Minibinder design review: ribosome-recycling factor from Anaplasmataceae

This site on the ribosome-recycling factor of Anaplasmataceae posed a mixed chemical problem. A tyrosine and a tryptophan sat in loops, among glycines, small aliphatic residues and several polar or charged groups. A binder had to cover the aromatic rings while leaving the nearby backbone and polar side chains with hydrogen-bond partners, whether its own or water.

Target sequence: MISEVKQDAKSRMEKSLSVYLSDIDGIRTGRARTSVLNGIVVETYGGRVKLNTISSVSVSDNKTLMIKVWDSNNIGAIKTAIMNSNLGFGISCEATTIRLTVPDMTQDMRKNLVKLLGKISEDCRVSIRNIRRDIMDRLKVMQDSKEISEDDLRVAGVEIQKITDDIMKKVNDAFTSKEKELLHV

Starting binder, 65 residues: RTYSPAEIRKIDRRLEKILARLKRPGGGTPEQREQFNDLFREQGETNPDPRLRKIYRRLYRRLNQ

Computed backbone of the complex, before any changes:
Amino acid sequence: MISEVKQDAKSRMEKSLSVYLSDIDGIRTGRARTSVLNGIVVETYGGRVKLNTISSVSVSDNKTLMIKVWDSNNIGAIKTAIMNSNLGFGISCEATTIRLTVPDMTQDMRKNLVKLLGKISEDCRVSIRNIRRDIMDRLKVMQDSKEISEDDLRVAGVEIQKITDDIMKKVNDAFTSKEKELLHV
Amino acid sequence: RTYSPAEIRKIDRRLEKILARLKRPGGGTPEQREQFNDLFREQGETNPDPRLRKIYRRLYRRLNQ
Repeated sequence: MISEVKQDAKSRMEKSLSVYLSDIDGIRTGRARTSVLNGIVVETYGGRVKLNTISSVSVSDNKTLMIKVWDSNNIGAIKTAIMNSNLGFGISCEATTIRLTVPDMTQDMRKNLVKLLGKISEDCRVSIRNIRRDIMDRLKVMQDSKEISEDDLRVAGVEIQKITDDIMKKVNDAFTSKEKELLHV
Repeated sequence: RTYSPAEIRKIDRRLEKILARLKRPGGGTPEQREQFNDLFREQGETNPDPRLRKIYRRLYRRLNQ
């Protein structure tokens, strides 16, 4: 019924917010974190392969990531993939180990991270808008099939919009807080 | 991208070394084994080159023997 639809909207939007908050927390300056490499895909073995499939990634210290490569023939492809990600790491190799050094932050780097933050935030907002749209479409189908009245649809729509606005406020507040953090360091 | 027969043979040999390592005791973490198992299955289904699909299907079967 309508209460189940509202709960589903809230649950899905809160999940999107949770993923977003986790993603922007990963934009910490001056610290080495393995999660920044999670999305890196390497062209090797005749295909596109996730970095963590063909290597082991660890933190050596606050400024250094270590990548232990299983097949030394992948070192070139792995370096290329990391360079193309534009994460700004200093890259060095010894034998089968790639060392990534977190750069000191410049004003240009801070601006680039704010740009990344903006993209991640907009993707979250799009996801939330898509969830609202799907939920409203479900309510319309229920009204068309006479499961709910026109007044039920109107009232539920106001309630769904309020849930959406509350989640959007949390997204925007987190964006503003993180933007201030990146620019005031 | 289009691969020559020589490139395909090199890929096959490199992947065979990975399989041999995974089948040895202590030859990879459970996570690494699962990741390669998923890789072999996915590439055997979706790789655009039929020669590579065949190689990956063979590796998947052998890893799961």

All structures and binding effects described here were predicted by a model, and none was measured. Each design was made from the current lead and compared with it, beginning with the starting binder.

In the starting model, binder helix 1 lay across target Y45 and W70, and its R14 formed a salt bridge with target D71 and a hydrogen bond to N74. Helix 2 covered target V49, T53 and W70. Binder Y3, N47, L52 and Y56 gathered around the target loop containing Y45 and G46.

1. L15V, in helix 1, left predicted binding about the same. Leucine had rested against target Y45, and the shorter, branched valine still reached it. Either aliphatic side chain seemed adequate beside this ring, and L15 was kept.

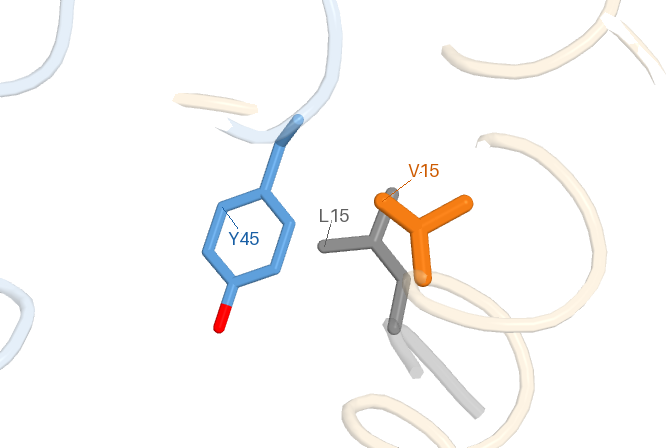
L15V beside target Y45, with the old side chain in gray, the new one in orange and the target in blue. Throughout, dashed lines are the polar contacts of just the one model drawn; the discussion ignores those that don't recur across predictions.

2. Q35Y, in helix 2, came out behind in the prediction. Glutamine had contacted target T53, while tyrosine lay against both T53 and N52. The wider contact did not explain the setback, although a rigid ring may have suited these polar residues less well than a flexible amide. Q35 stayed.

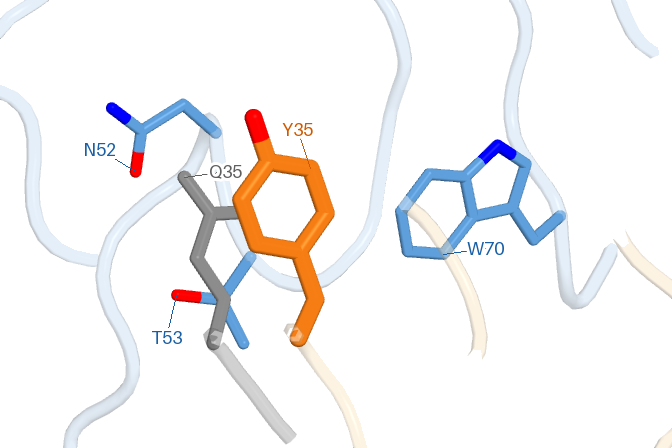
Q35Y with target N52, T53 and W70.

3. The loop mutation N47H made no appreciable difference to the prediction. Histidine preserved the hydrogen bond that asparagine had made to the backbone of target G46, suggesting that either polar group could serve. Binder L39 lost contact with target T53 at no evident net cost. The mutation was not adopted.

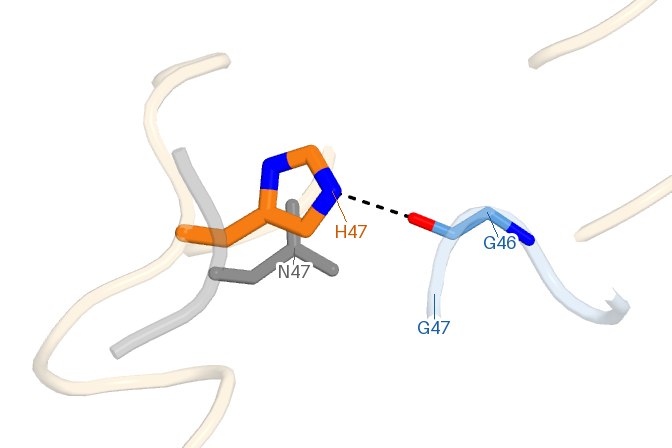
N47H near target G46 and G47.

4. F36Q, in helix 2, was predicted to weaken binding. Phenylalanine had packed against target W70, whereas glutamine only grazed W70, T53 and I54. A new contact between binder Q43 and target V49 did not make up the difference. The polar amide was probably a poor substitute for a broad nonpolar ring beside the tryptophan, and F36 was retained.

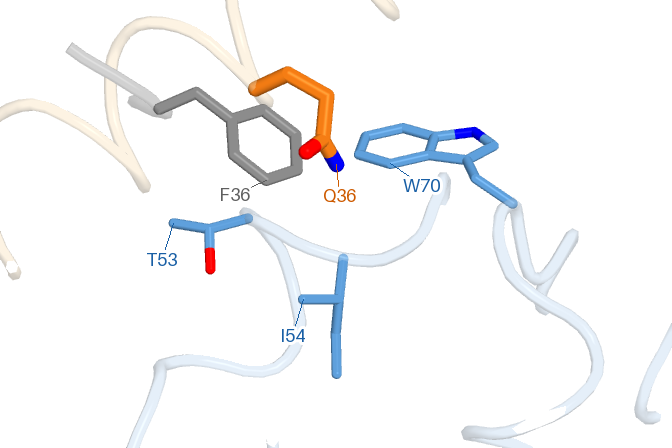
F36Q with target T53, I54 and W70.

5. With R21K in helix 1, the design came out about level in the prediction. Arginine had lain against target W70, and lysine kept the positive charge but made only marginal contact. That packing apparently contributed little in this background. The current lead kept R21.

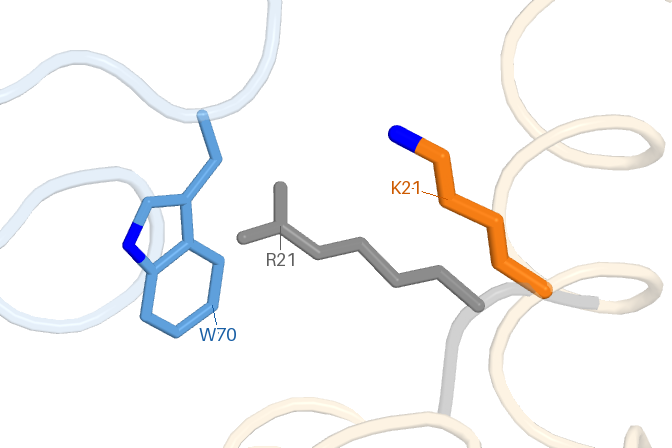
R21K beside target W70.

6. Y3N, in the N-terminal loop, had little effect on predicted binding. The tyrosine's packing against target G46 dwindled to a glancing contact with asparagine. Elsewhere, binder Q35 gained a hydrogen bond to the backbone of target S55, which may have offset the loss. The starting binder remained the current lead.

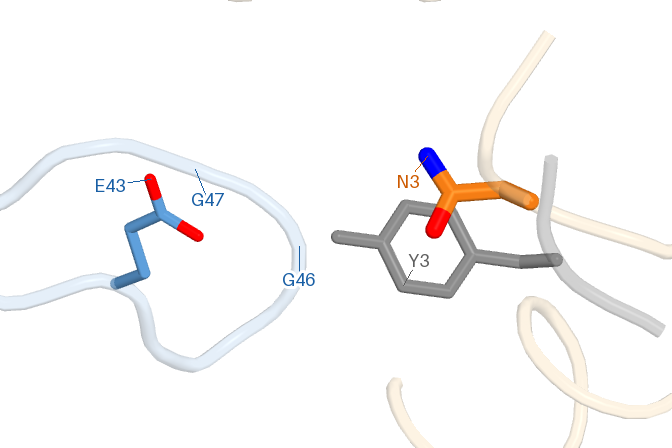
Y3N with target E43, G46 and G47.

7. I18V, in helix 1, came out ahead in the prediction. Isoleucine had packed against target W70, while valine engaged both W70 and Y45. Since valine is smaller, the added contact suggested a better fit, with the loss of one carbon perhaps letting the helix settle against both rings. This design became the current lead.

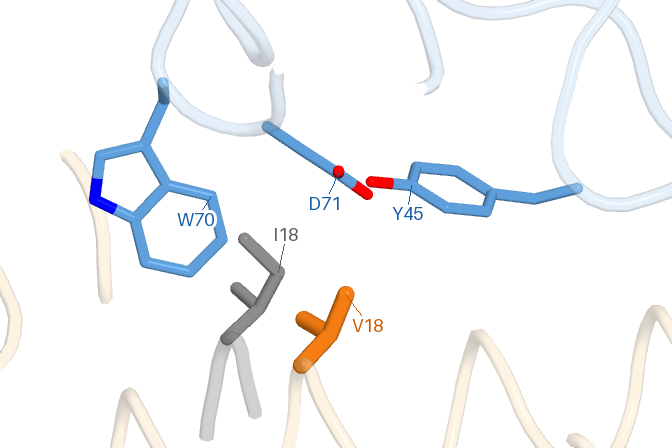
I18V with target Y45, W70 and D71.

8. Q43Y, in helix 2, fell behind the current lead in the prediction. Glutamine had only brushed target G47 and R48. Tyrosine packed against the glycine and hydrogen-bonded to the arginine's backbone, and binder R14 gained contact with target N73. These added contacts did not account for the outcome, and Q43 was kept.

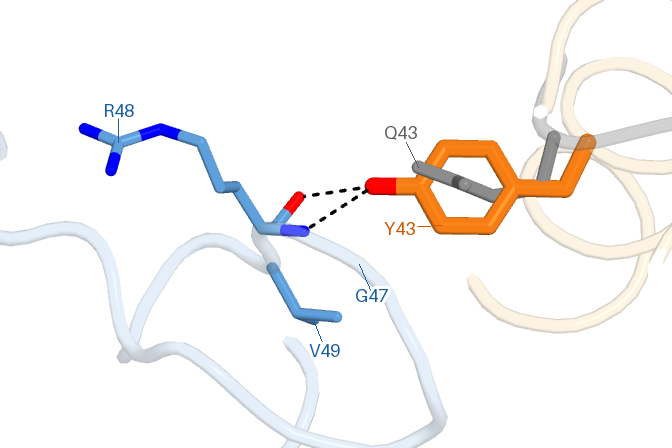
Q43Y alongside target G47, R48 and V49.

9. V18P, in helix 1, was predicted to weaken binding greatly. Where valine had engaged target Y45 and W70, proline retained only a faint contact with Y45. Binder R21 also lost a hydrogen bond to the backbone of target W70. Proline lacks the amide hydrogen that a regular helix needs, so it probably distorted the segment facing both rings. V18 stayed.

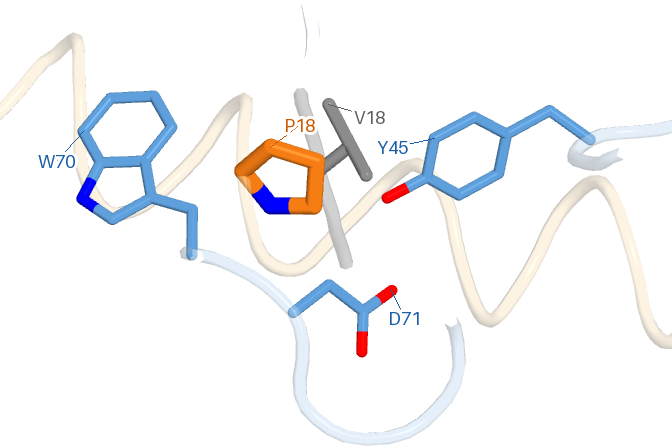
V18P with target Y45, W70 and D71.

10. At the binder's N-terminus, R1Y left the prediction essentially unchanged. Arginine had been at the edge of contact with target E43, and tyrosine found no stable partner on the target. With so little interaction to lose, removing the charge appeared unimportant. The mutation was not carried forward.

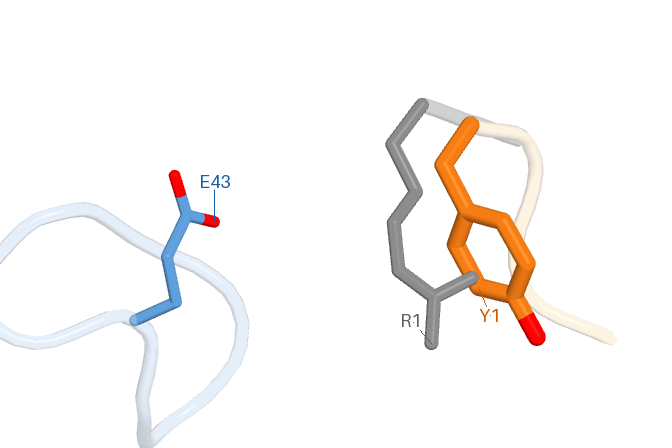
R1Y with target E43.

11. Y3N, this time made in the lead carrying I18V, came out behind in the prediction. The loop tyrosine's packing against target G46 was lost, and asparagine made no lasting contact with the target. Unlike in design 6, no new hydrogen bond appeared elsewhere, which might explain why the same mutation carried a cost here. Y3 was retained.

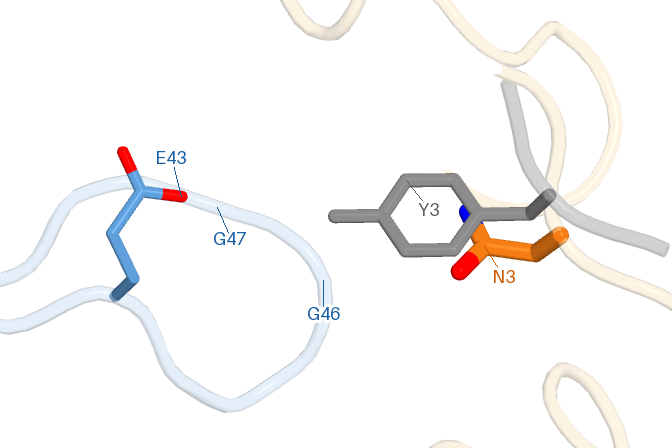
Y3N shown with target E43, G46 and G47.

12. The helix 2 pair Q32V/F36Q was predicted to weaken binding. V32 packed against target W70, which Q32 had only skimmed in the current lead. Q36 also reached W70 but lacked the phenylalanine's contact with target T53. Binder L39 gained contact with target Y45, while binder R14 lost its salt bridge to target D71. Design 4 made F36Q a plausible cause, but Q32V was never tested alone, so its share remained unknown. Neither mutation was kept.

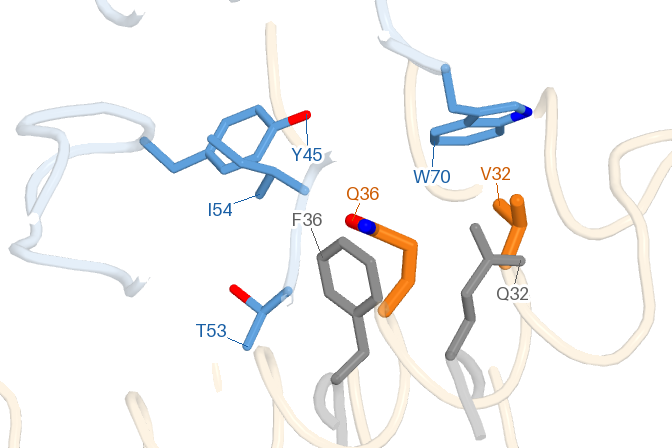
Q32V/F36Q with target Y45, T53, I54 and W70.

13. L22I/G28A, in helix 1 and the following loop, was predicted to strengthen binding. Isoleucine maintained leucine's packing against target W70, and alanine lightly touched that residue where glycine had made no consistent contact. The backbone of binder G27 also gained a hydrogen bond to target W70. Altered branching and a less flexible loop may have positioned that backbone, but neither mutation could be credited separately. Both joined I18V in the current lead.

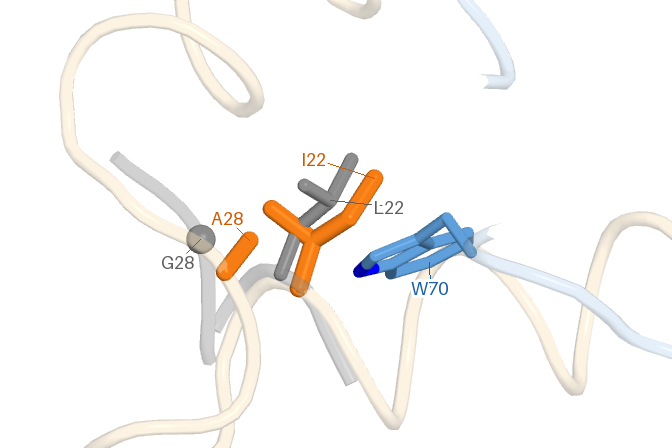
L22I/G28A around target W70.

14. L39M, in helix 2, moved ahead of the current lead in the prediction. Methionine contacted target V49 and T53, as leucine had, while binder Q35 lost a hydrogen bond to the backbone of target N52. The contacts alone did not explain the gain, though a flexible, unbranched side chain may have conformed better to this patch. L39M was carried forward.

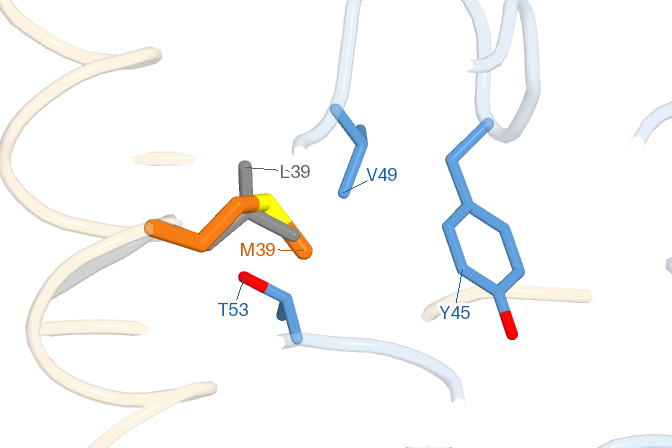
L39M with target Y45, V49 and T53.

15. R1I, at the N-terminus, produced no clear shift in predicted binding. Neither arginine nor isoleucine held a contact with the target in this background. Together with design 10, this suggested that the position lay outside the working interface. R1 remained.

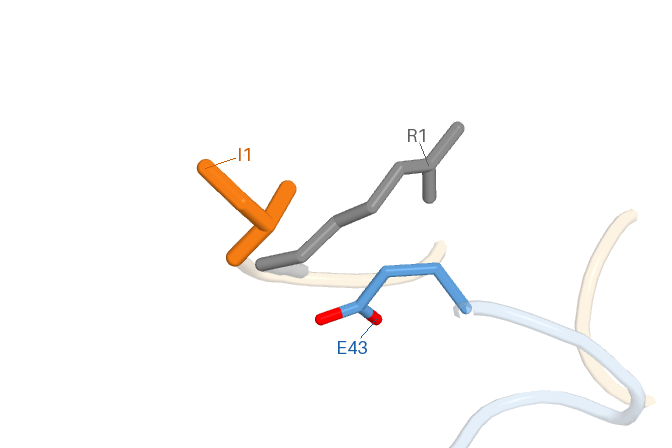
R1I with target E43.

16. I11W, in helix 1, came out roughly even with the current lead in the prediction. Tryptophan kept isoleucine's contacts with target Y45 and G46 and extended to T44, but binder R14 no longer packed against target Y45. The larger ring may simply have traded one contact for another, and I11 was kept.

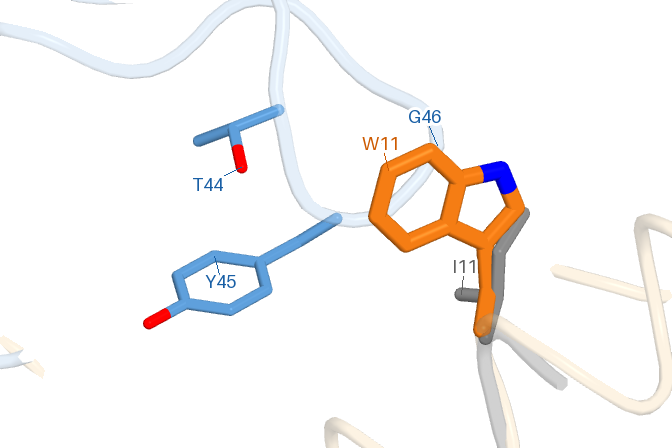
I11W beside target T44, Y45 and G46.

The best design overall was design 14, which carried I18V/L22I/G28A/L39M. It came out far ahead of the starting binder in the prediction, and its interface was modelled with confidence.

Final sequence: RTYSPAEIRKIDRRLEKVLARIKRPGGATPEQREQFNDMFREQGETNPDPRLRKIYRRLYRRLNQ

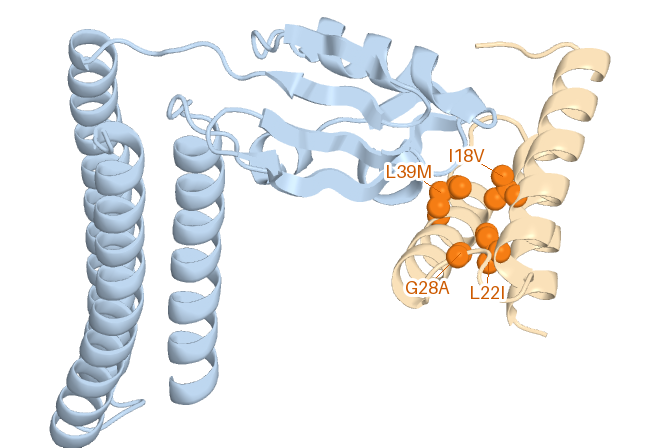
The whole final complex, with the target in pale blue, the binder in pale orange and the side chains that differ from the start as orange spheres.

The predictions favored closely fitted nonpolar cover for target Y45 and W70. Binder I11 and L15 lay against the tyrosine, R21, I22 and F36 against the tryptophan, and V18 reached both. Position 18 did best with a small branched side chain, and position 36 did better with an aromatic ring than with an amide. I22 and A28 were favored as a pair, and flexible methionine was preferred to leaucine at position 39, over target V49 and T53.

Polar contacts surrounded this core in the final model. Binder R14 paired with target D71 and N74, and the backbone of binder G27 bonded to target W70. Binder R21, Q43, N47 and Y56 hydrogen-bonded to the target backbone at W70, R48, G46 and Y45, respectively. Binder R14 and Y56 were never varied, nor was L52 beside target G46, so their importance could only be inferred from the structure.

The predictions disfavored proline at binder position 18, glutamine at 36 and tyrosine in place of glutamine at 35 or 43, even though those tyrosines added contacts. Once V18 was present, they also favored keeping the Y3 ring against target G46. Positions 1, 11, 15, 21 and 47 tolerated the substitutions tried without a predicted gain. Overall, the predictions favored modest changes of shape in and beside the nonpolar core over added aromatic bulk.